Client: What is the target, and where does the binder sit on it?

Consultant: It is an acid phosphatase from Prasinovirus, possibly just one domain. The site spans two helical stretches and nearby loops, including the C-terminal tail.

Client: The target sequence is: MFGQAGPNDAAMFDIDDTLIWTNGEPNVPIIQLLHKMKALGYKIVIITARPGFDFAVQMTRRQLADYGIVYDYLGFTSAETKTLMKRRLGYNFVVSVGDMPTDWTDSKYYINTSSSGHNYGN

The starting nanobody, numbered sequentially along its chain, is: EVQLVESGGGLVQPGGSLRLSCAASGFTFSFYILSWVRQAPGKGLEWIGRINTVGVTDYNPSLKSLVTISRDNSKNTLYLQMNSLRAEDTATYYCARLSGLDPFGGYWGQGTTVTVSS

Here is the predicted structure of the unmutated complex.
């Protein structure tokens, strides 16, 4: 589906109910997609509405590392300001992956994780 | 279905070593954090340690010098190496795929019994 990345191409991922389910378990198909996009040369941009204070950031970084989730950028902002953060980063977002409409902005493609199993394989 | 099957338990003399194995099936092994837990006769559950998806381990500080957890993702197998075993290490040893939100939830094996005795 996705080809080799151009020099400024990126893939954006949310965390909760996208990479990691609310119960703390990994969303394996989406983590596999993240790894595939990285192998194709895309910048991996993670933007989350989790709290952005120091302790919460350290816990989030630990959880991502525990599941082998790598990234070029990890941003903490409100759901409503995710689009502003994408614009400030200046990448060409080829895909944005998330469970809320606020994730599905300023990208060529969108993947909705809130209806997993209906539109995508396991 | 998710299955975890421990093996390698048995009788060992004090000071001996033993390696336990846990064969996993029914899930994509390489994407999950895995844990070892033990229960001595008449005692509560004691967490031994865990290994994350990239091989980084965390151990119960009281057991750290005695145990090593490893994984072989190509064989869907988790290992527990135990050295310098003592009578108090007599227990049933479980491997588990624990939920981060529910410390009693998750998937557990049936356990393998280790007896340390002369």
């Amino acid at each position: 589906m996705f080809g080799q990345a151009g020099p400024n191409d990126a893939a954006m991922f949310d965390i909760d109910d996208t990479l990691i389910w609310t119960n703390g378990e990994p969303n394996v198909p989406i983590i596999q997609l993240l790894h595939k996009m990285k192998a194709l040369g895309y910048k991996i941009v993670i933007i989350t509405a989790r709290p952005g204070f120091d302790f919460a950031v350290q816990m989030t970084r630990r959880q991502l590392a525990d599941y082998g989730i790598v990234y070029d950028y990890l941003g903490f902002t409100s759901a409503e300001t995710k689009t502003l953060m994408k614009r400030r980063l200046g990448y060409n977002f080829v895909v944005s992956v998330g469970d809320m409409p606020t994730d599905w902005t300023d990208s060529k493609y969108y993947i909705n994780t809130s209806s997993s199993g209906h539109n995508y394989g396991n | 279905e998710v299955q975890l099957v421990e093996s390698g338990g048995g009788l060992v003399q004090p000071g001996g070593s033993l390696r336990l194995s846990c064969a996993a099936s029914g899930f994509t092994f390489s994407f999950y954090i895995l844990s070892w837990v033990r229960q001595a006769p008449g005692k509560g559950l004691e967490w031994i340690g865990r290994i994350n998806t990239v091989g980084v381990t965390d151990y119960n500080p009281s057991l750290k010098s005695l145990v090593t957890i490893s994984r072989d993702n190509s064989k869907n197998t988790l290992y527990l190496q135990m050295n310098s075993l003592r009578a108090e290490d007599t227990a049933t040893y479980y491997c588990a795929r624990l939920s981060g939100l529910d410390p009693f939830g998750g998937y557990w094996g049936q356990g393998t019994t280790v007896t340390v005795s002369s």

Consultant: The model cannot place this nanobody reliably on the target. Every structure and outcome here is a computed prediction, unverified by measurement.

Client: True or false: I33->V, in the binder's CDR1, strengthens binding.

Consultant: False; predicted binding gets weaker. Valine is one carbon shorter, but neither version docks reliably, so contacts cannot explain the loss. The starting design remains the current lead.

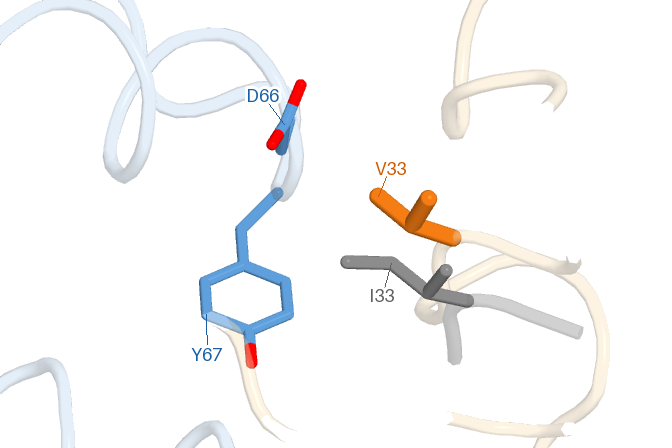
I33->V beside target D66 and Y67, with the old side chain gray, the new one orange and target residues blue. Throughout, dashed lines are the polar contacts of just the one model drawn; the discussion ignores those that don't recur across predictions.

Client: Does L101->N, in CDR3, weaken or strengthen the association?

Consultant: The model says it weakens it. A polar amide replaces a hydrophobic side chain, again with no trustworthy placement to interpret. L101 stays.

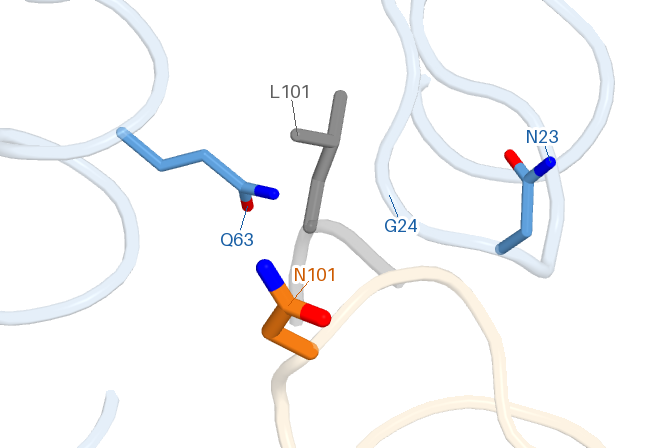
L101->N near target N23, G24 and Q63, with the old binder overlaid on the new pose.

Client: Real talk, is S99->A, in CDR3, bad news?

Consultant: No, good news: predicted binding rises. The binder now takes a defined position, with A99 grazing target N23 and E25. Such light contact hardly explains the gain, though losing the hydroxyl may help the loop settle. This becomes the current lead.

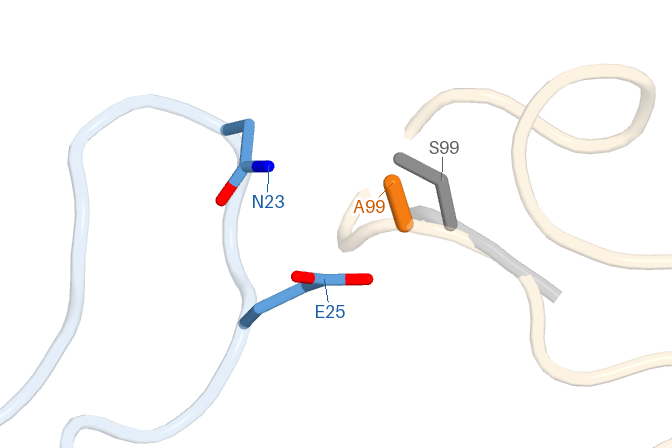
S99->A beside target N23 and E25.

Client: True or false: F31->L, in CDR1, strengthens binding.

Consultant: False; modelled binding gets far weaker. Binder F31 rests against V28, I31 and Q32 on a target helix, and with leucine the placement becomes uncertain. Hydrophobicity alone seems insufficient; this patch probably needs the broad ring.

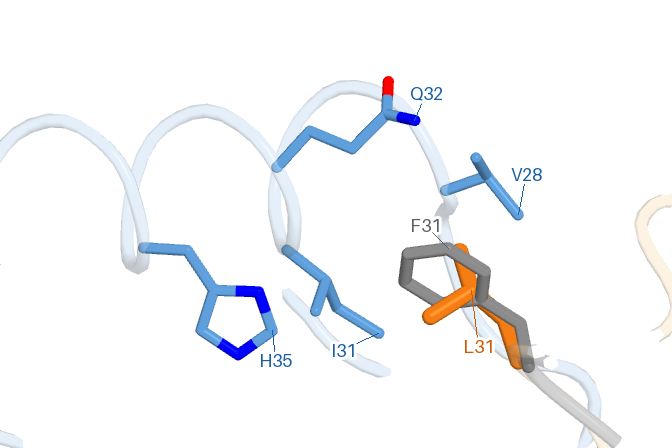
F31->L with target V28, I31, Q32 and H35.

Client: Does T28->P/Y32->F, both in CDR1, weaken or strengthen the association?

Consultant: It is predicted to strengthen it. Binder T28 only brushes target V28, whereas proline nestles against V28 and Y120. Binder F32 keeps tyrosine's contacts with target P26 and V28. Elsewhere, binder Y107 gains contact with target G121 and a hydrogen bond to the N122 backbone. Less polar side chains plausibly suit this hydrophobic patch, but neither mutation can take sole credit. Both join the current lead.

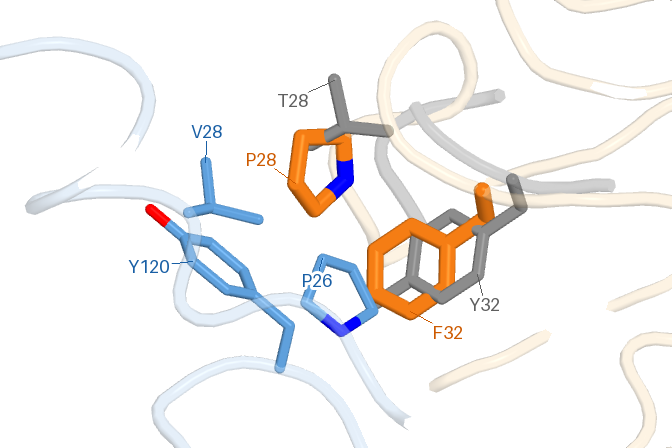
T28->P/Y32->F with target P26, V28 and Y120.

Client: Is T53->V, in CDR2, bad news for binding?

Consultant: No, computed binding improves. Threonine's hydroxyl bonds to the backbone of target D66 and G68. Valine gives that up, but keeps the backbone-to-backbone hydrogen bond with D66 and lies against D66 as well as Y67. Nonpolar packing apparently outweighs the lost bonds. V53 is carried forward.

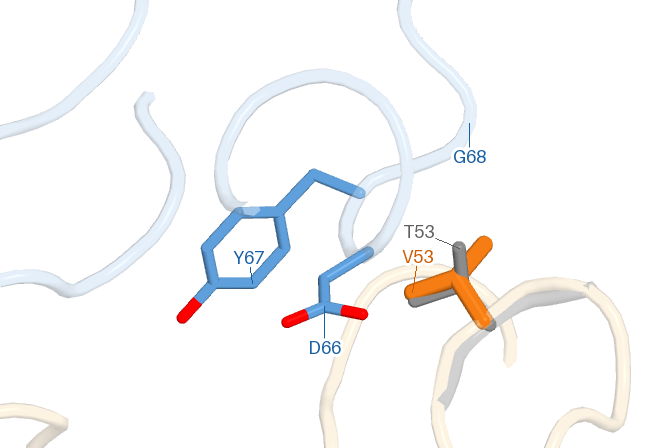
T53->V with target D66, Y67 and G68.

Client: True or false: I33->N strengthens binding.

Consultant: False; predicted binding falls sharply. Binder I33 leans on target D66 and Y67, while the asparagine variant has no dependable placement. A polar amide is probably a poor partner for the tyrosine ring.

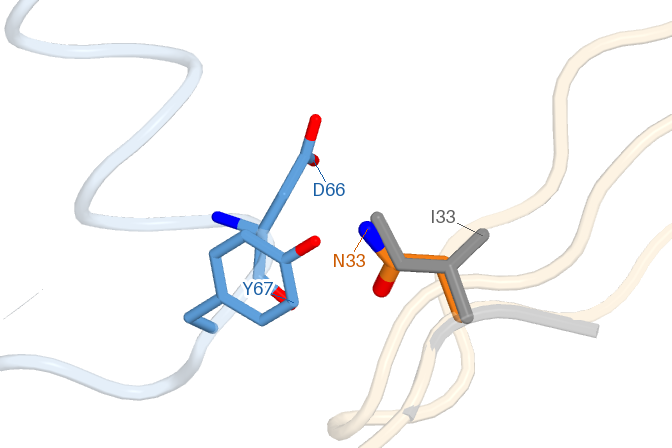
I33->N beside target D66 and Y67.

Client: Does V54->W, in CDR2, weaken or strengthen the association?

Consultant: It weakens it greatly in the model. Valine skims target A65, D66 and G68; tryptophan hydrogen-bonds to the A65 backbone and presses on G68. Those new contacts do not explain the loss, though the bulk may be hard to accommodate. V54 stays.

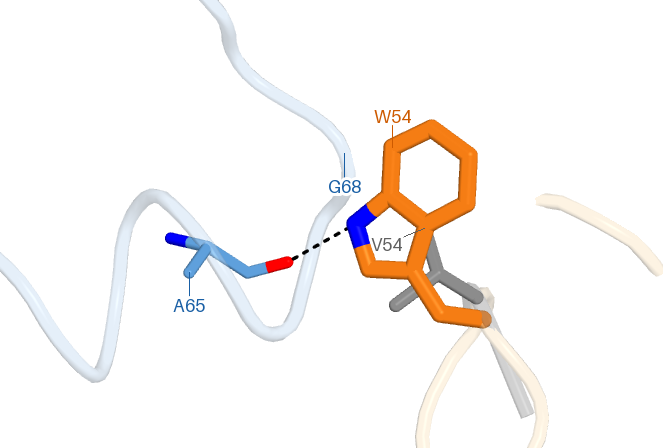
V54->W beside target A65 and G68.

Client: Frankly, is P28->M bad news?

Consultant: No, it's neutral news: expected binding is about the same. Methionine keeps target V28 and trades Y120 for Q32, suggesting that proline's ring is not essential. The current lead keeps P28.

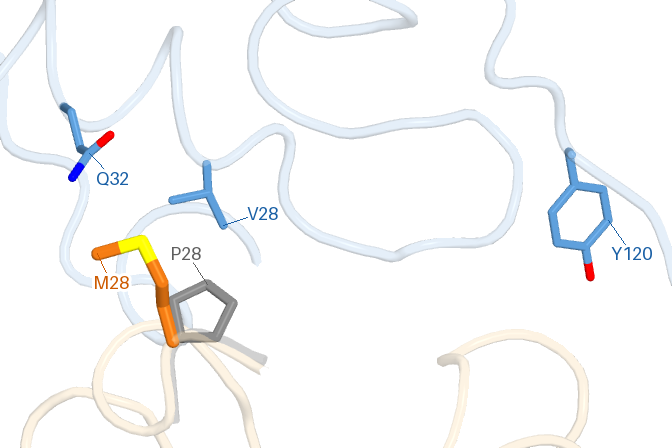
P28->M with target V28, Q32 and Y120.

Client: True or false: P28->T/A99->S strengthens binding.

Consultant: False; restoring these starting residues weakens predicted binding. T28 loses proline's hold on target V28 and Y120, while S99 grazes target N23 and E25, much as alanine grazes N23. Binder R97 and Y107 also lose their hydrogen bonds to the target tail's backbone. Loosening the tail may contribute, but this round cannot separate the mutations.

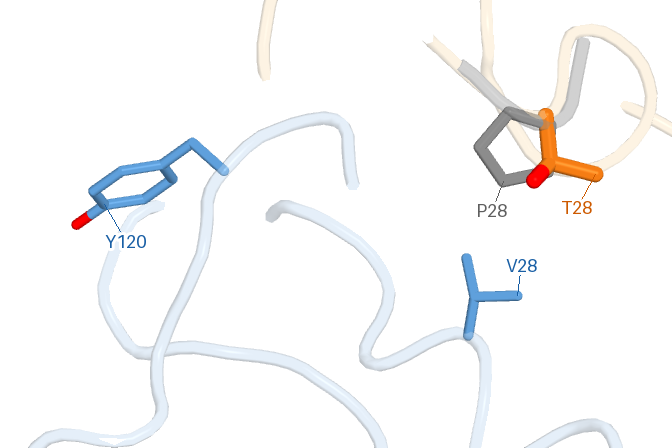
P28->T beside target V28 and Y120.

Client: Does P28->L/I33->V weaken or strengthen the association?

Consultant: It weakens it considerably, by prediction. L28 touches target V28 but not Y120, V33 still meets target D66 and Y67, and binder Y107 lets go of target G121. I33->V is unfavorable alone in the first round, so it may contribute, but its share here is unknown.

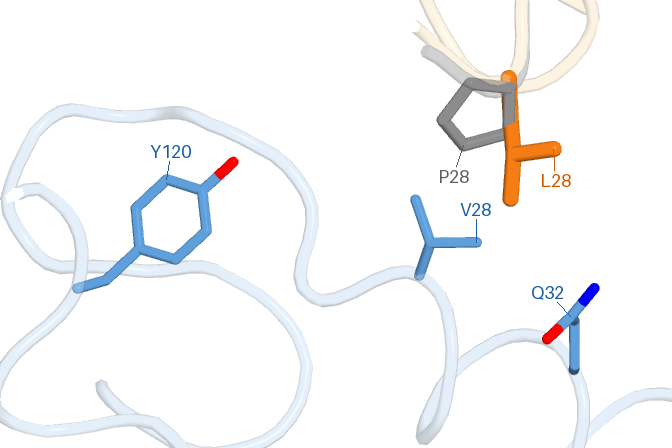
P28->L with target V28, Q32 and Y120.

Client: Is N52->D, in CDR2, bad news?

Consultant: Yes, modelled binding suffers badly. Binder N52 sits against target D66 and hydrogen-bonds to it; the aspartate variant no longer docks convincingly. Replacing a hydrogen-bond donor with a negative charge likely repels D66.

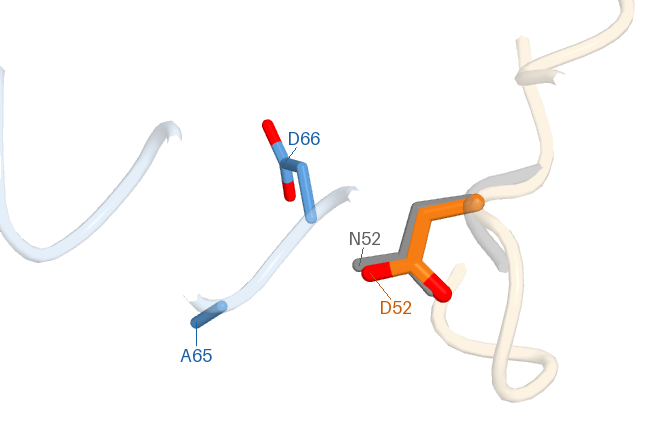
N52->D near target A65 and D66, with the variant overlaid on the earlier design's pose.

Client: True or false: F31->N/V53->N strengthens binding.

Consultant: False; computed binding is far weaker. F31 covers target V28, I31 and Q32, and V53 meets target D66 and Y67. With both turned polar, no reliable complex emerges. Lost hydrophobic packing is a likely cause, though either mutation could dominate.

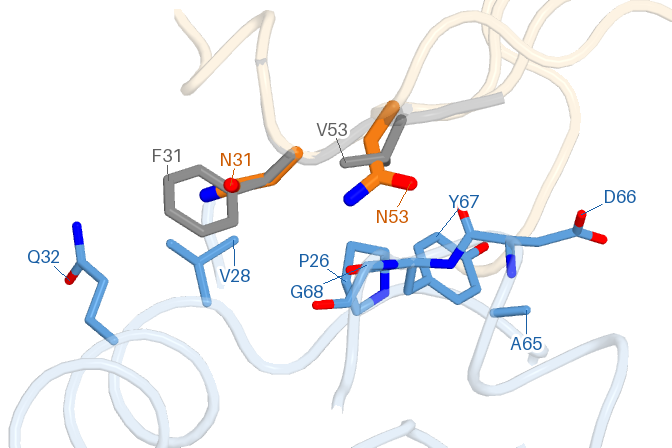
F31->N/V53->N overlaid on the earlier design's pose, near target residues including V28, Q32, D66 and Y67.

Client: Does I33->W weaken or strengthen the association?

Consultant: The prediction is a much weaker association. Isoleucine's fit against target D66 and Y67 gives way to an uncertain placement. Since valine and asparagine also fare worse, this position seems to demand both hydrophobicity and a particular size.

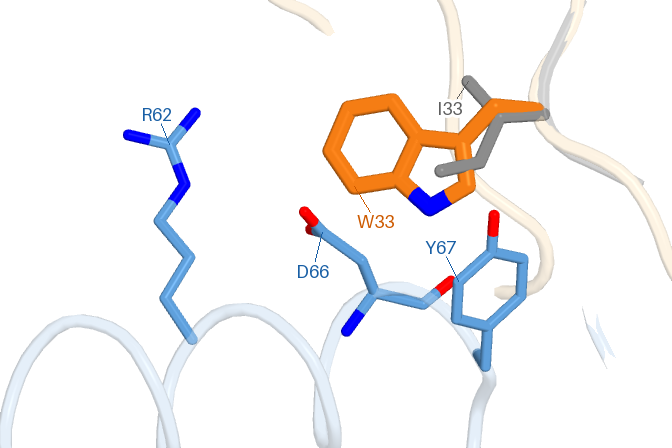
I33->W overlaid on the earlier design's pose, near target R62, D66 and Y67.

Client: Real talk, is N52->G bad news?

Consultant: Yes, expected binding drops steeply. Glycine loses the hydrogen bond to target D66 and scarcely reaches it, although binder V53 gains contact with target G68. Together with the aspartate result, this suggests the amide itself matters, beyond simply avoiding repulsion.

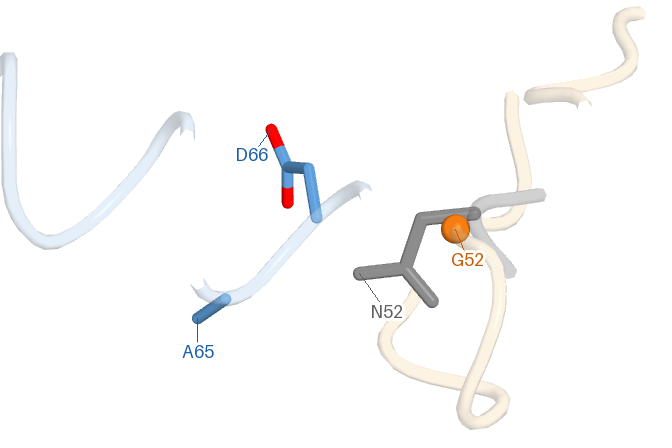
N52->G beside target A65 and D66.

Client: True or false: P28->T/I33->V strengthens binding.

Consultant: False; predicted binding is much weaker. T28 exchanges proline's packing on target V28 and Y120 for hydrogen bonds to the N122 backbone, and V33 retains target D66 and Y67. Binder R97 and Y107 lose their links to target Y120 and G121. The new bonds apparently fail to compensate, but neither mutation is isolated.

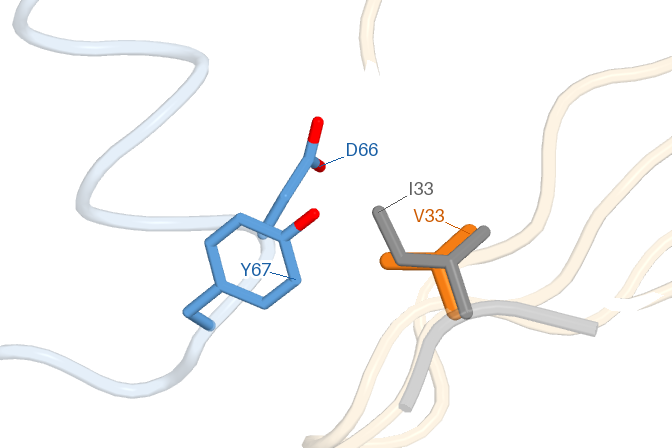
I33->V beside target D66 and Y67.

Client: Does Y107->H, in CDR3, weaken or strengthen the association?

Consultant: Neither, according to the model. Tyrosine rests on target G121 and hydrogen-bonds to its backbone, while histidine makes no lasting contact. That link seems dispensable, so its loss alone probably does not explain the earlier setbacks. Y107 stays.

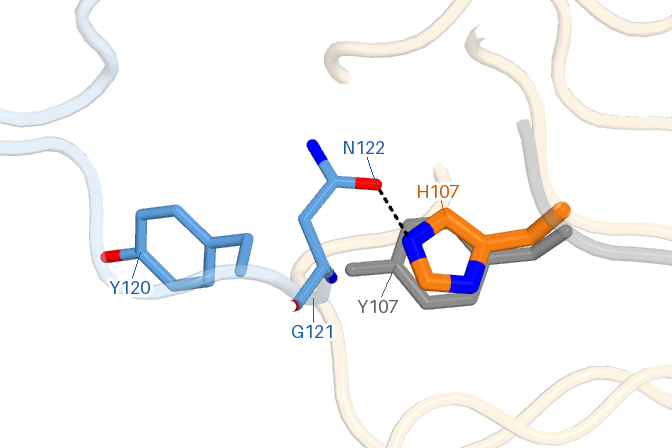
Y107->H with target Y120, G121 and N122.

Client: Which design comes out best overall?

Consultant: The one carrying T28->P/Y32->F/T53->V/S99->A. It is predicted to bind far better than the start, with moderate confidence in its interface. Its sequence is: EVQLVESGGGLVQPGGSLRLSCAASGFPFSFFILSWVRQAPGKGLEWIGRINVVGVTDYNPSLKSLVTISRDNSKNTLYLQMNSLRAEDTATYYCARLAGLDPFGGYWGQGTTVTVSS

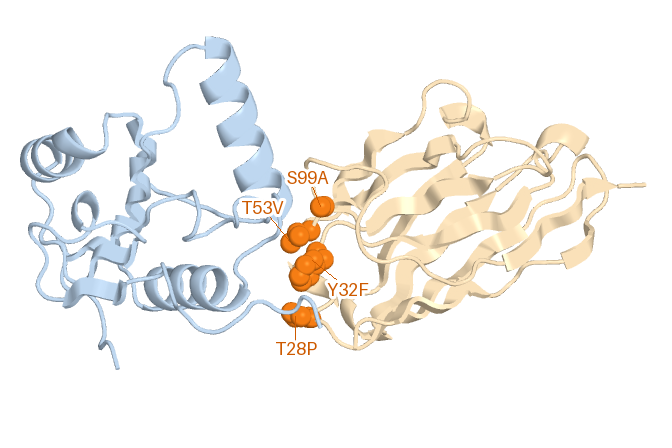
The final complex, with the target pale blue, the binder pale orange and side chains that differ from the start as orange spheres.

Client: So what does this target want from a binder?

Consultant: The predictions favor hydrophobic cover around target P26, V28 and I31, supplied by binder F31, F32 and P28, with methionine tolerated at 28. Around target D66 and Y67, they favor isoleucine at binder position 33, valine at 53 and a hydrogen-bond-donating asparagine at 52. Alanine is preferred to serine at 99.

Modelled salt bridges join binder R50 to target D66, binder D58 to target R62, and binder R97 to target E25, although R50 also lies near the like-charged R62. No round tests those pairings.

The predictions argue against losing the ring at 31, resizing I33 or making it polar, putting an acid or glycine at 52, and placing bulky tryptophan at 54, even though it adds contacts.